# Side-chain changes in a nanobody designed against UPF0122 protein GYA09_06720

The target was the UPF0122 protein GYA09_06720 from Bacillota, represented by this sequence: MTVRDQMKKICYSSPEYVHEIALLRDLYEDLLTPRQREVAELRFDEDLSLSEIAQRLGISRQGCDDAIKRCVKALFLYEQKLGMKQKIERFDQCLKEIKELCETMDSSNWQEHRERALMIIDQNDAWGEYDNGV

The starting binder was a nanobody (VHH) with this sequence: QVQLVESGGALVQPGGSLRLSCAASGFTDRFASFRWYRQAPGKEREWVAGIRLFTNRISYEDSVKGRFTISRDDARNTVYLQMNSLKPEDTAVYYCAKLDPGMFGRGGNYWGQGTQVTVSS

Predicted structure:
Amino acid sequence: MTVRDQMKKICYSSPEYVHEIALLRDLYEDLLTPRQREVAELRFDEDLSLSEIAQRLGISRQGCDDAIKRCVKALFLYEQKLGMKQKIERFDQCLKEIKELCETMDSSNWQEHRERALMIIDQNDAWGEYDNGV
Amino acid sequence: QVQLVESGGALVQPGGSLRLSCAASGFTDRFASFRWYRQAPGKEREWVAGIRLFTNRISYEDSVKGRFTISRDDARNTVYLQMNSLKPEDTAVYYCAKLDPGMFGRGGNYWGQGTQVTVSS
Repeated sequence: MTVRDQMKKICYSSPEYVHEIALLRDLYEDLLTPRQREVAELRFDEDLSLSEIAQRLGISRQGCDDAIKRCVKALFLYEQKLGMKQKIERFDQCLKEIKELCETMDSSNWQEHRERALMIIDQNDAWGEYDNGV
Repeated sequence: QVQLVESGGALVQPGGSLRLSCAASGFTDRFASFRWYRQAPGKEREWVAGIRLFTNRISYEDSVKGRFTISRDDARNTVYLQMNSLKPEDTAVYYCAKLDPGMFGRGGNYWGQGTQVTVSS
């Protein structure tokens, strides 16, 4: 899915994508300009309307809307290039599977569960490979 | 299932202090955010403060900066709002909200029932 396609999806069905924008902000907001961060905080944390943000910042309502769209586009572009959300989701799934193995472990299955947990860890050690060459 | 329960609201004199608690049941995503809102009689709900759990970034509405402090206790799955130097204009029902960011394509916005804070002379 391209950044343009993701932007159309947000404009088309906006309420259900507010949660994804929150996640992308946590991952990438330090890469945004100070202005982009400010606009995002007013819109997504403070729940201000476009008119309220425009008044607060001394800009037109259209300028505010454009700034929000550019901010959201930048966040999706960073994910397209860096893939941190996708990688974190993979690691979270691995942690969930290991937790379930630990929670269902008993005297009859502990060896199989241990082997499966180690396999999950070994298969998802891609971050370690980047550090091994140093 | 996520449920939020606010507590700690009370009647206090101007200049007093209160600590509100927002206890969440169920799993809380490490990327979740907690937010405090308030609604005074006859007014619209307004955002007061928020904390984003992954970055530990905290923000406050201008009128409460320096007087209110948000904090977290991950072991108890609870967020606090310490309110100092309370003024009559802080009188409101205070609501806690939790925004889960939708890992795996699912997200949620959860609200507590509210707790009444009254600051009267």

The site was mostly helical. Target residues V18, H19, A22, L23, L27 and I88 offered a largely nonpolar surface, while D26, E29, D30, D45, E46, D47, E89 and D92 made its surroundings acidic. Numbering is sequential along each chain and follows no antibody scheme.

All structures and changes in binding described here were predicted by computation, and none was measured. Each mutant was built on, and compared with, the best design up to that point, called the baseline.

## R52E

Binder R52, in CDR2, formed salt bridges with target D26 and E29 while lying near the like-charged R25. Changing it to glutamate made the modelled interaction far weaker. The mutant could not be placed reliably on the target, probably because an acidic side chain was repelled by the carboxylates that had attracted arginine.

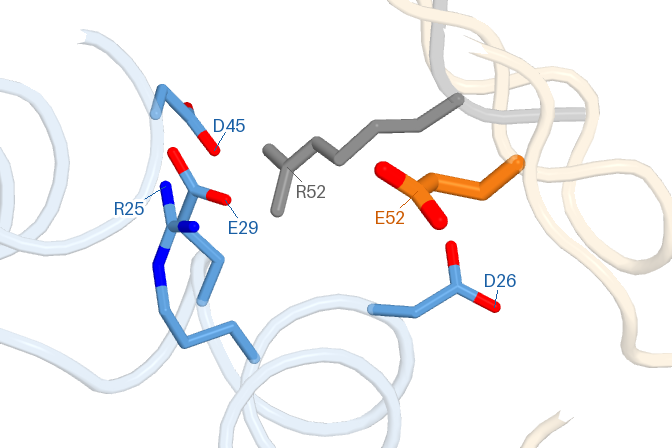
R52E is shown with the old side chain in gray, the new one in orange, and target R25, D26, E29 and D45 in blue. Each close-up shows one of several predicted models, with close polar atoms joined by dashes; the text goes by what most predictions agree on, which may be fewer bonds.

## F31I

Isoleucine replaced F31 of CDR1, whose ring rested against target L23 and I88. Predicted affinity decreased. No dependable binding arrangement emerged, so it can only be inferred that a shorter, branched side chain covered this nonpolar patch less well.

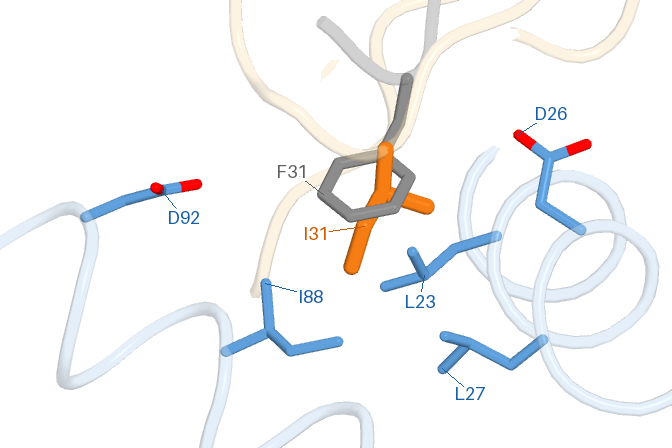
F31I is shown with target L23, D26, L27, I88 and D92.

## P101Y

In CDR3, P101 lay against target L23 and was changed to tyrosine. The modelled interaction became much stronger, and this mutant became the baseline. Y101 spread across target A22, L23 and D26, suggesting that its ring covered helix surface that proline had left open. The gain came despite the loss of the salt bridge from binder R30 to target D92.

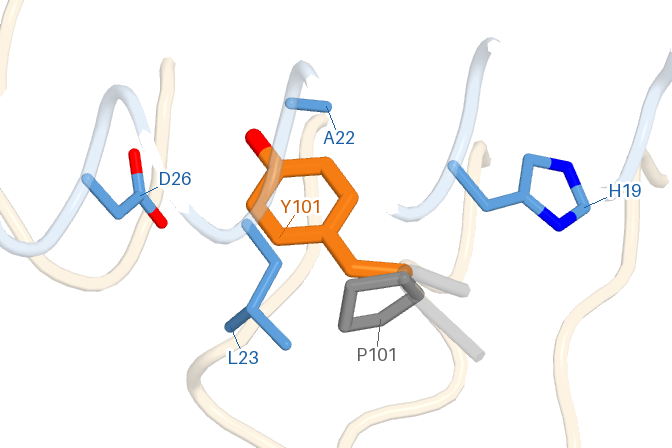
P101Y is shown with target H19, A22, L23 and D26.

## R57Y

The next mutant put tyrosine at R57 of CDR2, which paired with target E29 and D30 and sat near target R37. This lowered predicted affinity. Y57 made a hydrogen bond to target E41, apparently a poor exchange for the charge pairing, and binder R35 also lost a salt bridge to target D45.

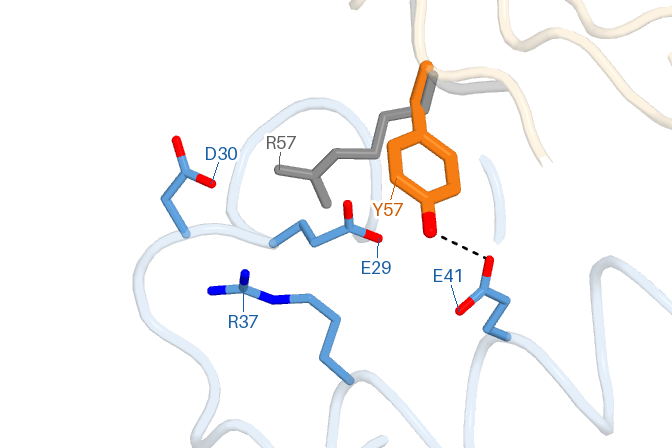
R57Y is shown with target E29, D30, R37 and E41.

## R30G

R30 of CDR1, which had no persistent target contact in the baseline, was reduced to glycine. Predicted affinity was essentially unchanged, and arginine was retained. Glycine made no lasting contact either, consistent with a position that contributed little.

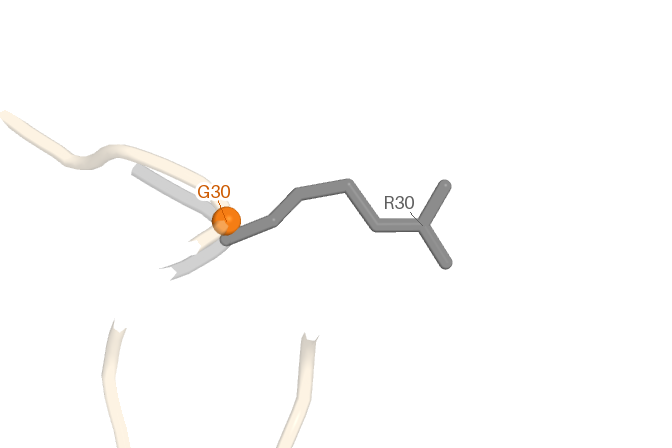
R30G is shown, with no target residue near enough to be drawn.

## Y101T+M103V

Two CDR3 residues were shortened together: Y101, which covered target A22, L23 and D26, and M103, which met L23, K85 and I88. The result was a weaker modelled interaction. T101 kept only L23, V103 merely grazed L23 and D92, and binder R35 lost its salt bridges to target D45 and D47. Reduced packing was the likely cause, although the effects of the two changes could not be separated.

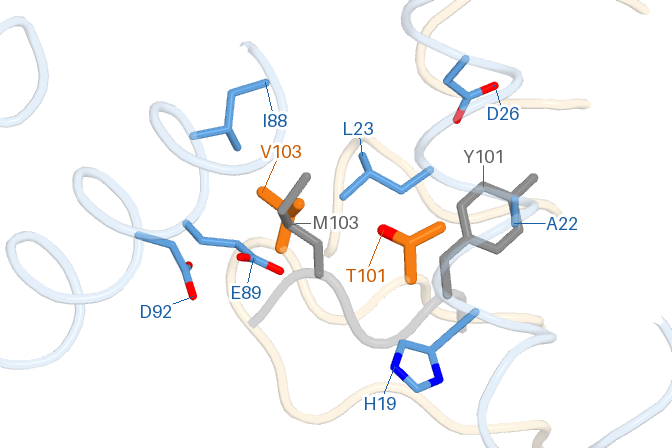
Y101T+M103V is shown with target residues including A22, L23, D26, I88 and D92.

## T55S+D100R

Serine replaced T55 of CDR2, which leaned on target D26, while arginine replaced D100 of CDR3, which only brushed target H19. Predicted affinity fell. S55 hydrogen-bonded to D26, and R100 stayed at the margin of H19. Binder F54, L99 and F104 gained packing, but the salt bridges from binder R52 to target D26 and from binder R35 to target D47 disappeared. Those losses may have outweighed the gains, though neither change could be blamed individually.

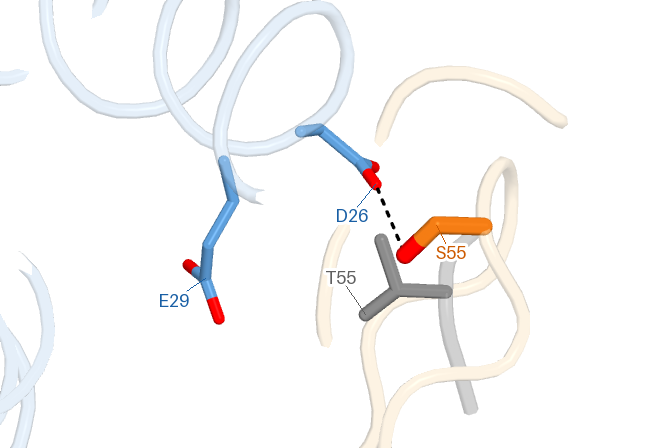
The T55S change is shown with target D26 and E29.

## R52K

Lysine was substituted for binder R52, which now packed against target R25 and D26, bridged to D26 and E29, and hydrogen-bonded to the A22 backbone. The modelled interaction held about level, so the baseline stood. K52 preserved the salt bridges without the backbone bond, implying that positive charge mattered more here than the exact shape of arginine.

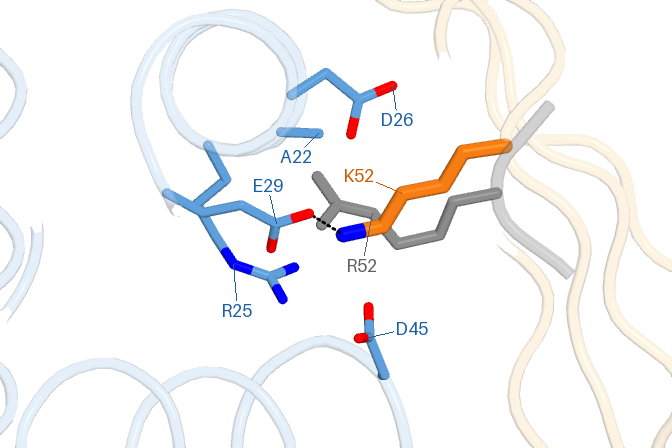
R52K is shown with target A22, R25, D26, E29 and D45.

## Y101Q

Binder Y101, lying over target A22, L23 and D26, was changed to glutamine. Predicted affinity decreased sharply. Q101 still touched A22 and L23 and hydrogen-bonded to the L23 backbone, but it no longer packed against D26, and binder M103 lost its hold on L23. A flexible polar side chain seemed unable to replace the broad aromatic face.

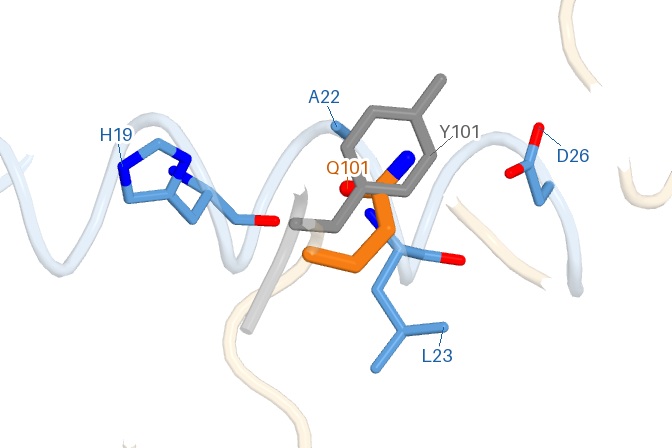
Y101Q is shown with target H19, A22, L23 and D26.

## Y101P+M103L

This mutant returned binder Y101 to proline and changed M103 to leucine; between them, the old residues spanned target A22, L23, D26, K85 and I88. A far weaker modelled interaction followed. P101 scarcely reached H19 and L23, L103 met L23 and E89, and binder R106 came near the like-charged target K96. The earlier P101Y result pointed to loss of the ring as the likely main cost, although this mutant did not isolate it.

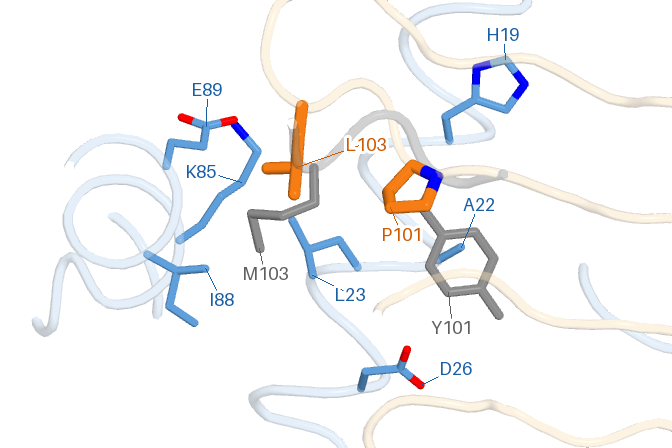
Y101P+M103L is shown with target H19, A22, L23, D26, K85, I88 and E89.

## T55V

Binder T55, in contact with target D26, was changed to valine, exchanging a hydroxyl for a methyl group. Predicted affinity increased, and T55V joined P101Y in the baseline. V55 touched the same residue, while binder R35 lost its bonds to target F44 and D45, so the contacts did not explain the gain. Possibly a methyl group was less costly to shield from water.

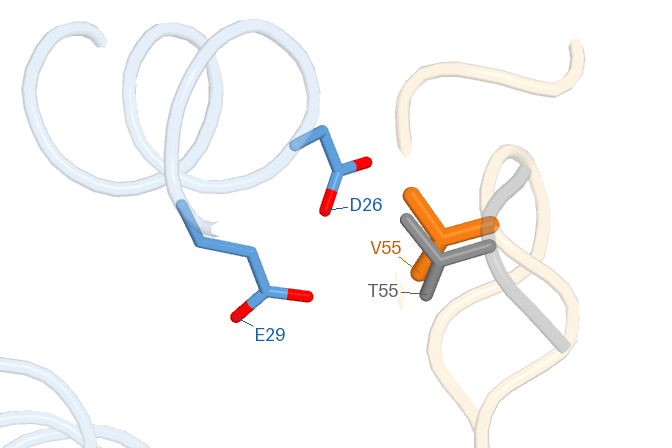
T55V is shown with target D26 and E29.

## M103Y

Tyrosine took the place of binder M103, which lay among target L23, K85, I88 and E89. The modelled interaction weakened. Y103 met I88 and D92 but missed L23, and binder F104 lost contact with I88; framework Y37 also lost a hydrogen bond to target D47. The rigid ring probably fitted this space less well than a flexible chain.

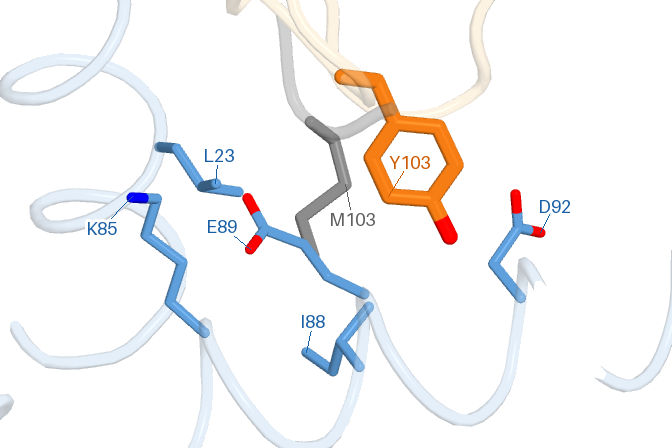
M103Y is shown with target L23, K85, I88, E89 and D92.

## Y101Q on the V55 baseline

Glutamine again replaced binder Y101, which still covered target A22, L23 and D26. There was a clear decrease in predicted affinity. Q101 touched A22 and L23 and this time hydrogen-bonded to D26, while binder R30 regained its salt bridge to target D92. These polar contacts apparently did not compensate for the missing ring.

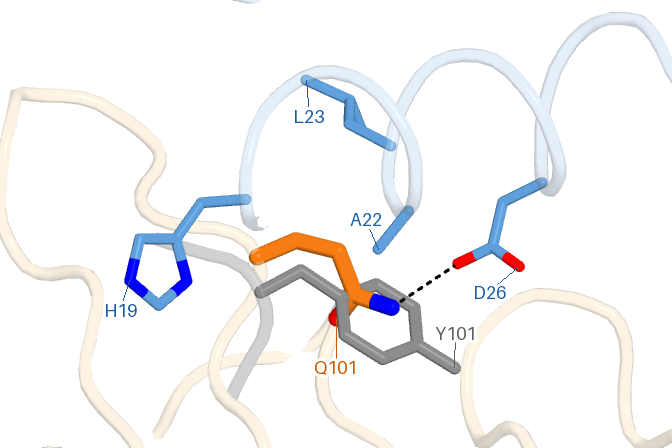
Y101Q is shown with target H19, A22, L23 and D26.

## M103L

Leucine alone was introduced at binder M103, whose partners were target L23, K85, I88 and E89. Predicted affinity stayed about the same, and methionine was kept. L103 rested on I88, E89 and D92, and the neighbouring binder F104 shifted its contacts to E89. An aliphatic chain of similar size seemed sufficient, which supported attributing the Y101P+M103L loss mainly to position 101.

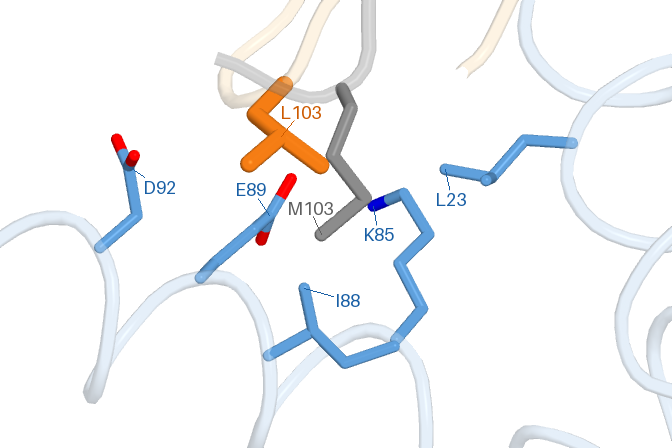
M103L is shown with target L23, K85, I88, E89 and D92.

## F31L

Binder F31, spanning target L23 and I88, was changed to leucine. This gave a weaker modelled interaction. L31 reached only L23, and binder F104 also lost I88. Taken with F31I, the result suggested that hydrophobicity alone was insufficient and that the size or flatness of the ring mattered.

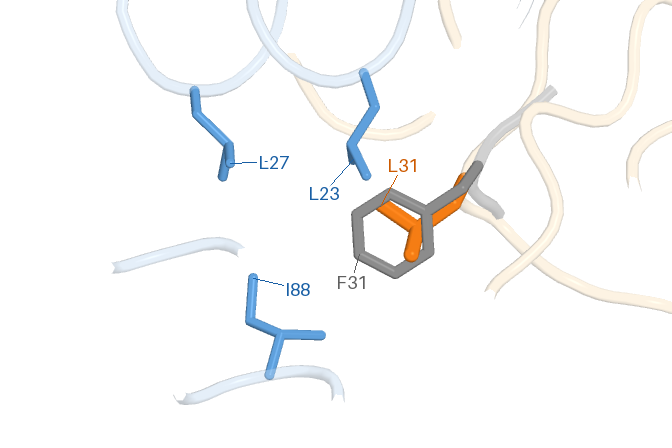
F31L is shown with target L23, L27 and I88.

## R52L+F104E

Leucine replaced binder R52, then paired with target D26, E29 and D45, and glutamate replaced F104 of CDR3, which lay against target I88 and D92. Predicted affinity dropped steeply. The complex could not be modelled with confidence, leaving the new contacts unknown. Either change could have been costly, since one removed a positive charge from an acidic cluster and the other put a negative charge near D92.

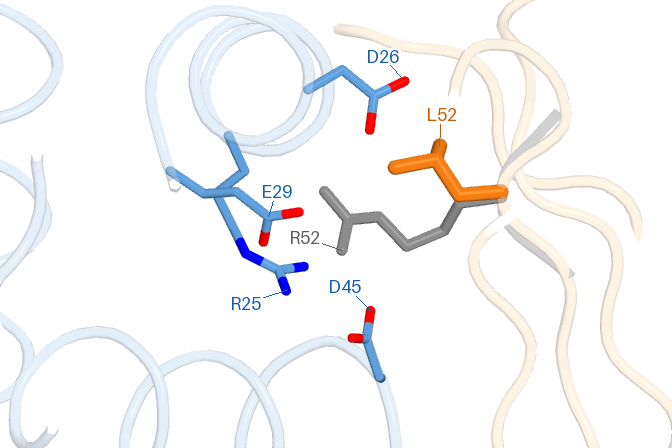
The R52L change is shown with target R25, D26, E29 and D45, with the mutant laid onto the baseline pose.

## L99H+G107A

In CDR3, L99 contacted target V18 and H19, and G107 only skimmed H19; they became histidine and alanine, respectively. The modelled interaction grew stronger, and both changes entered the baseline. H99 kept the packing and added a hydrogen bond to H19, while the methyl group of A107 settled against H19. Elsewhere, binder F31 traded target I88 for D26 and L27, and binder D100 lost a backbone hydrogen bond to H19. A closer fit around H19 was a plausible explanation, but neither change was tested alone.

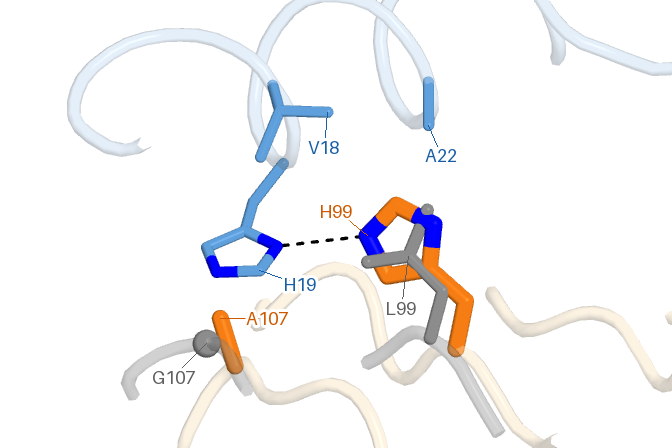
L99H+G107A is shown with target V18, H19 and A22.

## N109L

N109 of CDR3, at the fringe of target H19, was changed to leucine. No appreciable shift in predicted affinity resulted, and the change was not kept. L109 was equally peripheral, presumably too distant for its nonpolar surface to help.

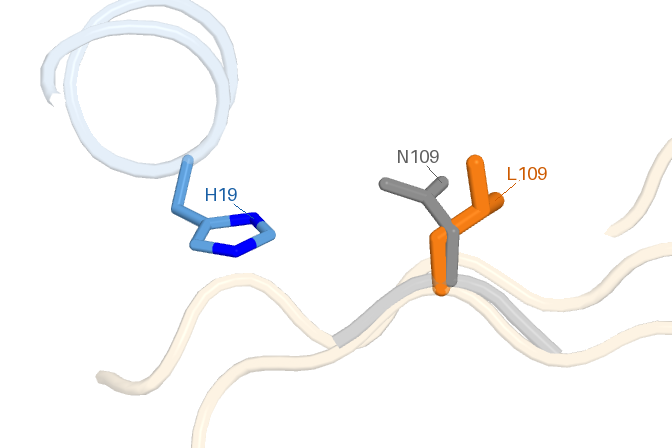
N109L is shown with target H19.

## T55V+L99H+P101Y+G107A

The best design overall carried these four changes. Its interface was modelled with confidence, and its predicted affinity was far higher than that of the starting nanobody.

Its sequence was: QVQLVESGGALVQPGGSLRLSCAASGFTDRFASFRWYRQAPGKEREWVAGIRLFVNRISYEDSVKGRFTISRDDARNTVYLQMNSLKPEDTAVYYCAKHDYGMFGRAGNYWGQGTQVTVSS

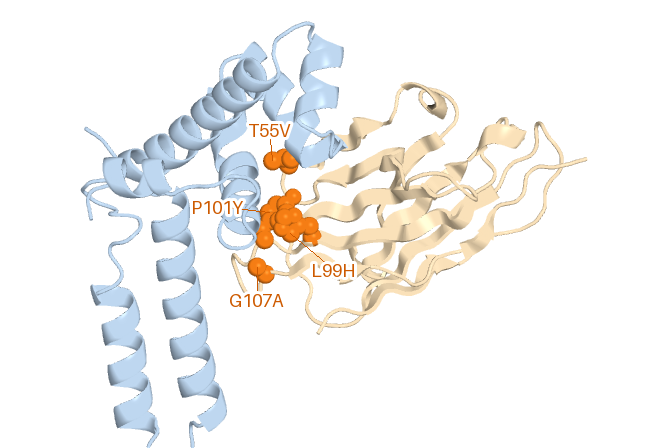
The whole final complex is shown with the target in pale blue, the binder in pale orange, and the side chains that differ from the start as orange spheres.

Overall, the predictions favored a binder that covered the nonpolar surface around target L23 and met the adjacent acids with positive charge. The clearest gain came from tyrosine at binder position 101, lying across target A22, L23 and D26. Phenylalanine was preferred at binder position 31, and methionine or leucine at 103. In CDR2, the predictions favored arginine or lysine at 52, facing target D26 and E29, with arginine at 57 and valine at 55. Binder H99 and A107 were favored as a pair around target H19, whereas binder positions 30 and 109 were indifferent to the changes tried.

The choices to avoid, by the same predictions, were an acidic residue at binder position 52, tyrosine at 57 or 103, and smaller nonaromatic side chains at 31 or 101. A new hydrogen bond was generally a poor trade when it cost aromatic packing or a salt bridge to target D26 or E29.